Shaping an antibody against an excisionase family protein

An arginine in a loop just beyond a helix marks this site, and both antibody chains reach for its backbone. The target is an excisionase family DNA binding domain-containing protein from Actinomycetes, possibly just one domain of it. However plausible, the structures and binding effects here are computed, not measured.

Target: MTDNLLTIDEAAARINMSPRYVRRLVAERRIPFHKLGRSVRIAESDLVQLVAAGRVEPLTAPAAWHNLRAVA

Starting antibody Fv: VH: EVQLVESGGGLVQPGGSLRLSCATSGYTFSYITFHWVRQAPGKGLEWVASINSDSDTTNYNQRFKGRFTISLDKSKRTAYLQMNSLRAEDTAVYYCASFGLFRREYWGQGTLVTVSS VL: DIQMTQSPSSLSASVGDRVTITCRASQSLFWLEDNQLHWYQQKPGKAPKVLISYATDLESGVPSRFSGSGSGTDFTLTISSLQPEDFATYYCQHNVDTSWTFGQGTKVEIK

Predicted structure:
Amino acid sequence: MTDNLLTIDEAAARINMSPRYVRRLVAERRIPFHKLGRSVRIAESDLVQLVAAGRVEPLTAPAAWHNLRAVA
Amino acid sequence: EVQLVESGGGLVQPGGSLRLSCATSGYTFSYITFHWVRQAPGKGLEWVASINSDSDTTNYNQRFKGRFTISLDKSKRTAYLQMNSLRAEDTAVYYCASFGLFRREYWGQGTLVTVSS
Amino acid sequence: DIQMTQSPSSLSASVGDRVTITCRASQSLFWLEDNQLHWYQQKPGKAPKVLISYATDLESGVPSRFSGSGSGTDFTLTISSLQPEDFATYYCQHNVDTSWTFGQGTKVEIK
Repeated sequence: MTDNLLTIDEAAARINMSPRYVRRLVAERRIPFHKLGRSVRIAESDLVQLVAAGRVEPLTAPAAWHNLRAVA
Repeated sequence: EVQLVESGGGLVQPGGSLRLSCATSGYTFSYITFHWVRQAPGKGLEWVASINSDSDTTNYNQRFKGRFTISLDKSKRTAYLQMNSLRAEDTAVYYCASFGLFRREYWGQGTLVTVSS
Repeated sequence: DIQMTQSPSSLSASVGDRVTITCRASQSLFWLEDNQLHWYQQKPGKAPKVLISYATDLESGVPSRFSGSGSGTDFTLTISSLQPEDFATYYCQHNVDTSWTFGQGTKVEIK
């Protein structure tokens, strides 16, 4: 498997967020993670998907907004 | 605004089954963990189960011995709790709660399940 | 399983009183550089709401008279000057393992 497993510090650096932010993502079960003993690792592909889920599209069609709410 | 609305509660005989629904609105249905938490009359909060919207990973309170099943229908934006082999001690208000991408915790108002002969 | 014990189970107090509620865990709740202990308030007929996260972090919109302290296995919720709207049941909760575990609750009643 070629998917890289990142430490919390590495994951935080990848998304330009604090390590505390990523630790809270894990603690709150908001991102999948691997527990290796007491250590936590985050798959790079899961981190990419997290970023993609946070993308906000510009408003281009009124009907699109009837079915979705803006990410808060 | 994010909203969670539970439904499907009611009166059921011991040994019976019910399926609870938690309909959601107002957020992106990604990277969310859903929880069912129950509260017997006059008693404290007891966690029942959780499901993650992306991995479909489920976790259960061992006390229910596989009688309850949590599930998710992403197309309907709804979480479910299937409760089988119900007992009198399962009588409670059942809340759904979610903890999502933006670190906001949301709760519904609860649905009452009464298990009585 | 990490058990949680709250003390007291109930208390009676007057407006203006300082109230403390304790929560003890059977194992340390320290993980990921935080204490994974949270405090909830519940009023009759309402869903619970979180007041304090990670033992000490006051949630948005929660009055500053609420504070949390402690670490590891022993935690305290303090209401510095009890107000009429604070008569409620309070729960500690952790999620260190894969489950949410609640304390048994502390009912705060008017004297």

Numbering is sequential along each chain. Binder residues carry VH or VL; all others are the target's. Initially, VL acids face R20, R23 and R24, both chains meet the loop around R29, and VH Y31 reaches the helix bearing L50. Each candidate is compared with the baseline, the best design so far.

If VH F99Y+R103G were the only difference from the baseline, would binding remain the same?

Result: yes, it is predicted to. In CDR-H3, tyrosine keeps the ring against E28 and R30. Glycine gives up a salt bridge to E28 but also removes a positive charge near R24, effects that may cancel. The baseline stays.

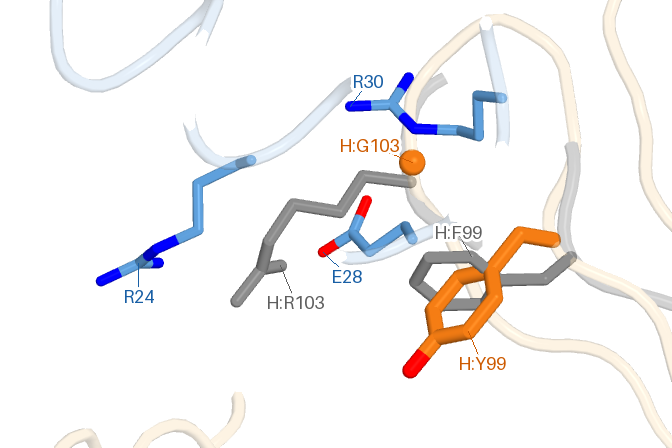
VH F99Y+R103G beside target R24, E28 and R30, with old side chains gray, new ones orange and target residues blue. Dashes in these pictures mark polar contacts in a single prediction; the description keeps to bonds found in a majority of the models.

What does VL D97A mean for target engagement?

Result: probably no change. This CDR-L3 residue hydrogen bonds to R29 through its backbone, which alanine does too. The mutation is not kept.

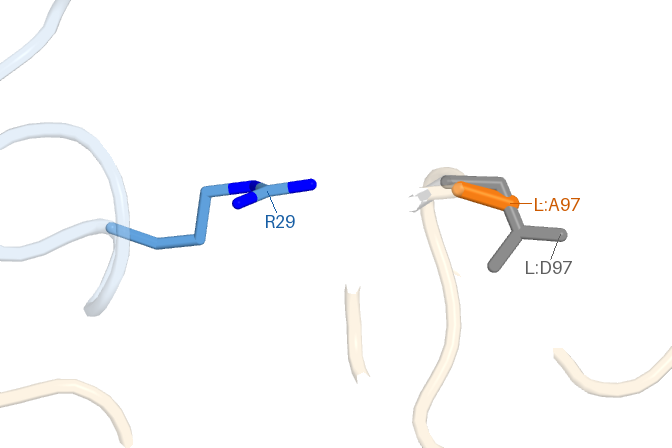
VL D97A beside target R29.

Does VH Y27F+F99V+G100N make the binder less effective?

Result: yes, less effective in the prediction. VH position 27 has no lasting contact either way. Valine still meets E28 and R30, and asparagine adds a backbone hydrogen bond to R30. These contacts do not explain the decline, and the set is dropped.

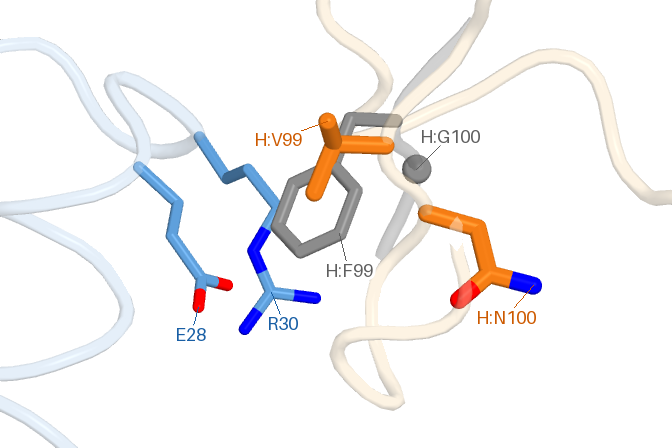
VH F99V+G100N beside target E28 and R30.

True or false: VH T33L would outperform the baseline.

Result: false, a tie is expected. In CDR-H1, threonine's hydrogen bond to the R29 backbone gives way to leucine resting against R29, apparently an even trade. Threonine stays.

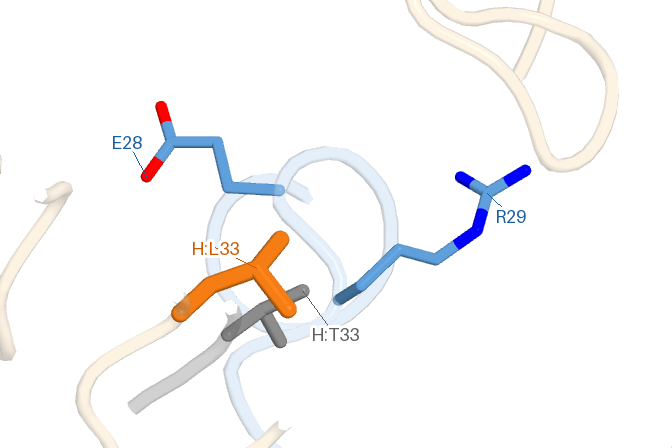
VH T33L beside target E28 and R29.

Suppose the baseline acquires VH F99K and VL T98S: which way would binding move?

Result: probably nowhere. Lysine forms a salt bridge with E28 but lacks the ring's contact with R30. Serine hydrogen bonds to R29, while VL D97 loses its bond there. Gains may offset losses, and neither mutation is retained.

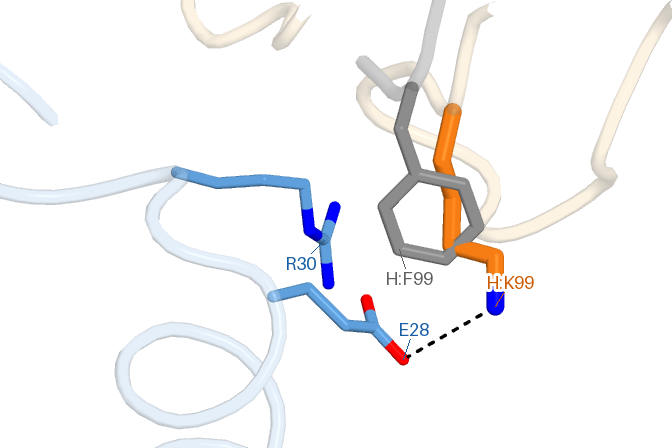
VH F99K beside target E28 and R30.

Is binding enhanced by VH F102Y?

Result: no, modelled binding is essentially unaltered. The phenylalanine only grazes R30, and the added hydroxyl finds no lasting partner. The baseline stands.

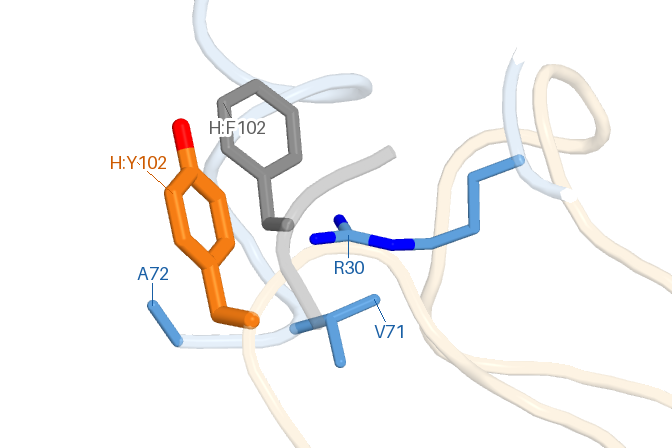
VH F102Y with target R30, V71 and A72.

Would binding remain the same with VH G100I+L101E+F102V?

Result: yes, according to the prediction. None of the new CDR-H3 residues holds the target, and VH L101's backbone bond to R30 and contact with L50 vanish. VL W31 gains K35 and V40, perhaps compensating. The set is left behind.

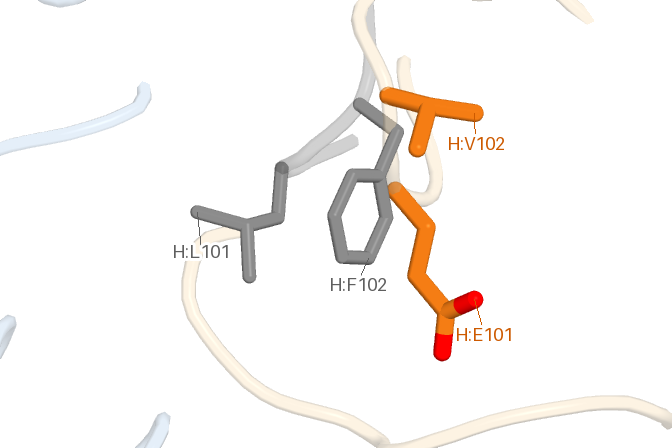
VH L101E+F102V, with the old binder laid onto the new pose and no target residue near enough to draw.

What consequence would you predict for VH Y31N+D54N?

Result: probably stronger engagement. Tyrosine had touched P32, Q49, L50 and A53; the smaller asparagine keeps only L50. In CDR-H2, VH N54 makes a backbone hydrogen bond to Q49, where aspartate had no stable contact. VH S30 now bonds to the A53 backbone, and VH S55 meets P32. Removing the ring may let its neighbours settle closer, though the two mutations cannot be credited separately. Both enter the baseline.

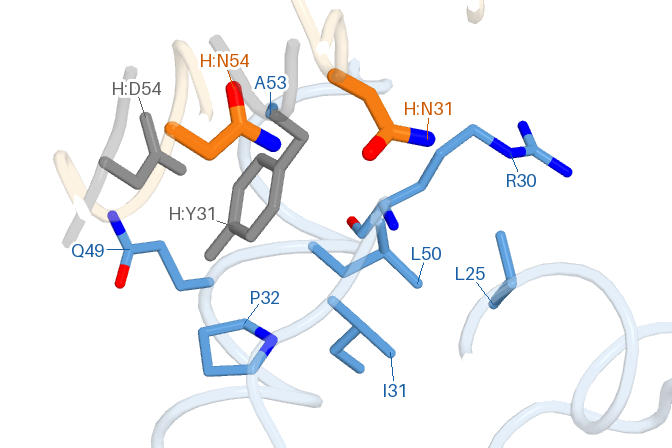
VH Y31N+D54N with target P32, Q49, L50 and A53.

Does combining VH G100L with VL L29F+S99P make the binder less effective?

Result: yes, computed binding falls. VH L100 gains a backbone hydrogen bond to R30, while neither new VL residue holds the target. VH S30 loses its bond to A53 and VH F99 leaves E28, which may outweigh the extra bonding around R30. All are discarded.

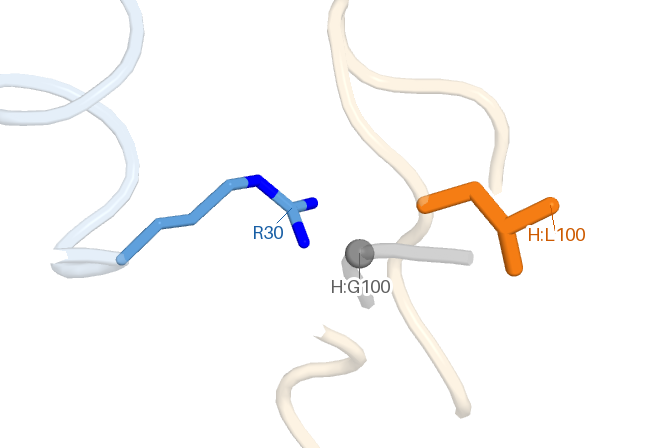
VH G100L beside target R30.

True or false: VH T33V would outperform the baseline.

Result: true, it is predicted to. Valine resembles threonine with a methyl replacing the hydroxyl. It gives up the bond to the R29 backbone and nestles against R30, while VL D57 regains a salt bridge with R20. Since leucine only tied on an earlier baseline, compact shape may matter as well as nonpolar character. Valine joins the baseline.

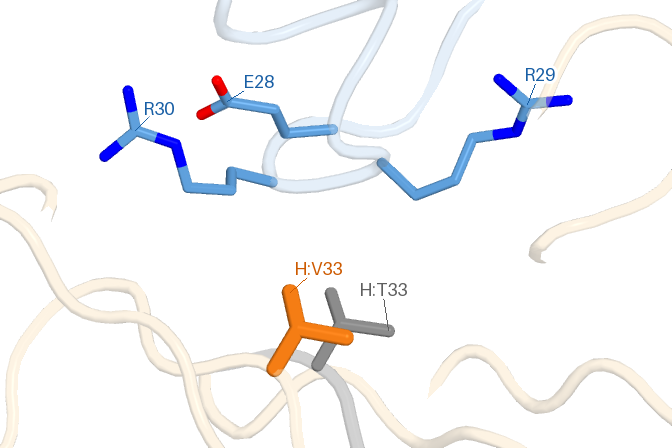
VH T33V beside target E28, R29 and R30.

If this baseline acquires VH F99Y alone, which way would binding move?

Result: it most likely stays flat. Tyrosine reaches E28 where phenylalanine currently has no firm contact, but CDR-H2 loses contacts with R30, P32 and Q49. Phenylalanine remains.

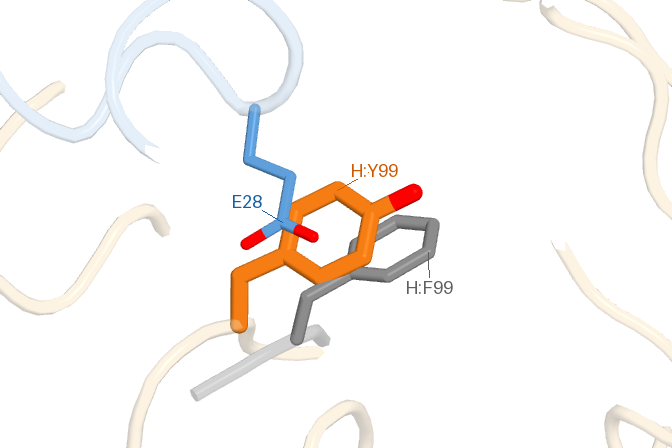
VH F99Y beside target E28.

Is binding enhanced by VH S55R+L101D together with VL N95D?

Result: no, predicted binding is greatly diminished. Arginine still touches P32, and VH D101 forms a salt bridge with R30. However, VL D95 loses asparagine's hydrogen bonds to A27 and R29, the pose shifts, and CDR-H2 loses bonds to R30 and Q49. Aspartate's side chain cannot donate a hydrogen bond to a backbone carbonyl, a plausible but unisolated cause. The set is rejected.

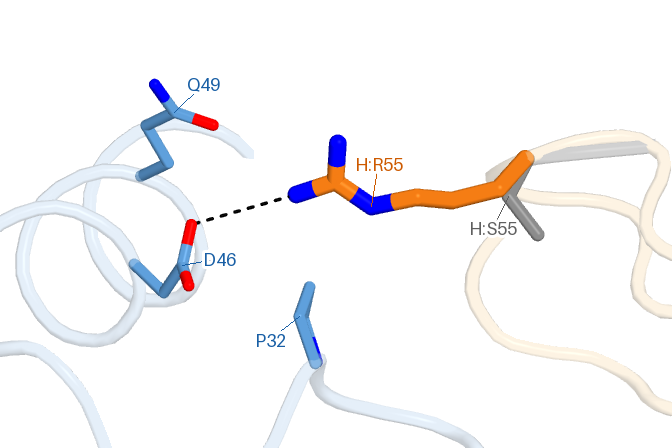
VH S55R with target P32, D46 and Q49, the old binder laid onto the new pose.

Would binding remain the same with VH S30L+N31T+G100Q?

Result: yes, no change is expected. Leucine loses serine's bond to A53, threonine lets go of R30 and L50, and glutamine merely brushes R30. New contacts from VH I32 and VH L101 to R30, and VH N54 to Q49, may compensate. The baseline holds.

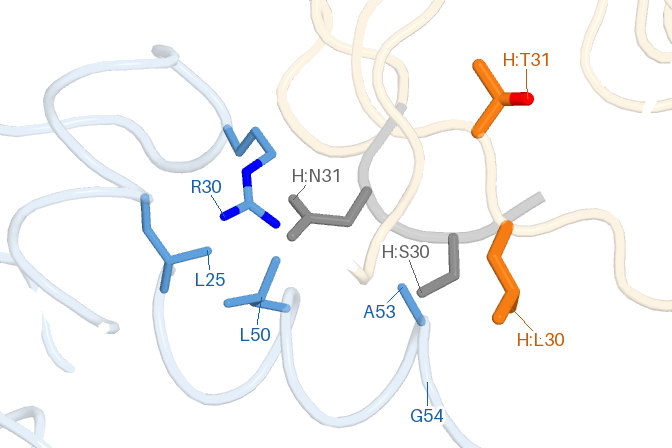
VH S30L+N31T with target R30, L50, A53 and G54.

How would VH S30L+N31D+N52A affect engagement?

Result: it probably weakens. Leucine leaves A53, and aspartate bonds to R30 through its backbone. Alanine touches R30 but cannot replace asparagine's hydrogen bonds to the R29 and R30 backbone. CDR-H2 also releases Q49 and P32, suggesting that VH N52 helps seat this loop. Nothing is carried forward.

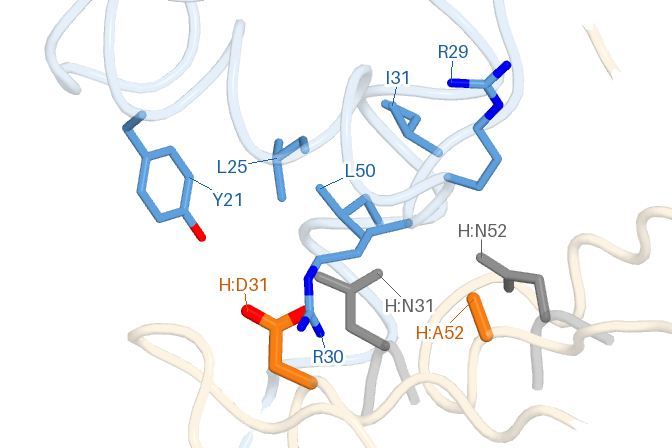
VH N31D+N52A with target R29, R30, I31 and L50.

Does VH S30I+N31S+F102P make the binder less effective?

Result: no, more effective in the prediction. Isoleucine only skims A53, and neither serine nor proline holds the target. Instead, VH I32 meets R30, VH N54 leans on Q49 and VH R103 lies against E28, although VH N52 loses its bond to R30. Proline may stiffen CDR-H3, but the contacts do not establish a cause. All three are kept.

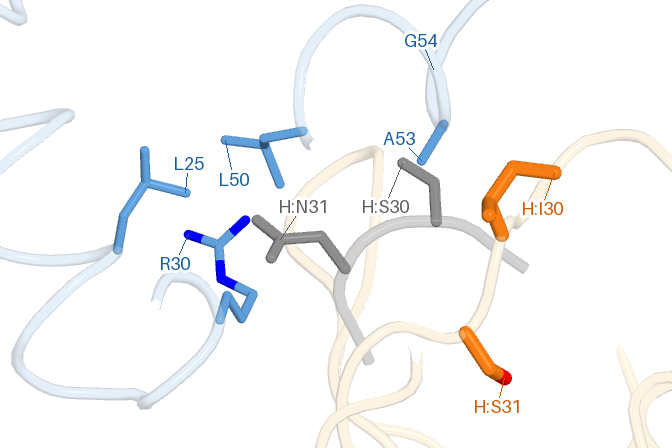
VH S30I+N31S with target R30, L50, A53 and G54.

This last candidate is the best overall, differing from the start by VH S30I+Y31S+T33V+D54N+F102P. It is predicted to bind far better than the start, with moderate confidence in the modelled interface.

Final design: VH: EVQLVESGGGLVQPGGSLRLSCATSGYTFISIVFHWVRQAPGKGLEWVASINSNSDTTNYNQRFKGRFTISLDKSKRTAYLQMNSLRAEDTAVYYCASFGLPRREYWGQGTLVTVSS VL: DIQMTQSPSSLSASVGDRVTITCRASQSLFWLEDNQLHWYQQKPGKAPKVLISYATDLESGVPSRFSGSGSGTDFTLTISSLQPEDFATYYCQHNVDTSWTFGQGTKVEIK

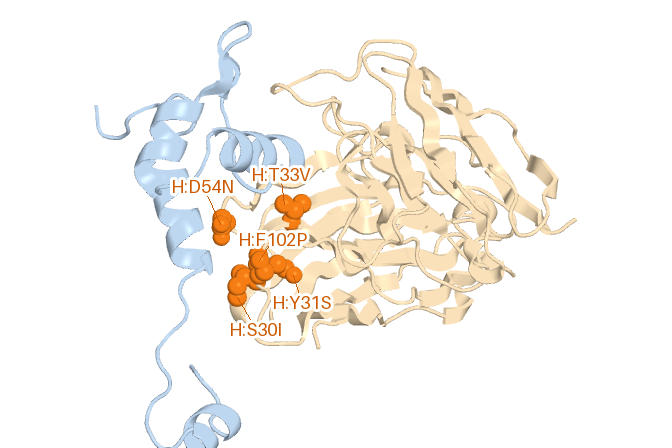
The final complex, target pale blue and binder pale orange, with side chains changed from the start as orange spheres.

What does this target want? The predictions favor acids at VL E33, D34 and D57 facing target R23, R24 and R20, with VL W31, L32 and Y54 covering the nearby helix and loop. These positions were never mutated, so their role is inferred from contacts. The backbone at A27 and R29 appears to suit neutral amides at VL N95 and VH N52. R30 is met by nonpolar VH I32, V33 and F99, and E28 by VH R103, whose salt bridge may be dispensable. Near P32 and Q49, the favored designs carry a small residue at VH 31, asparagine at VH 54 and serine at VH 55.

The predictions argue against replacing VL N95 or VH N52, or enlarging VH G100, although each was tested only alongside other mutations. They also caution against adding charge simply because R30 is near: a new salt bridge may not repay the loss of hydrogen bonds to the target's backbone.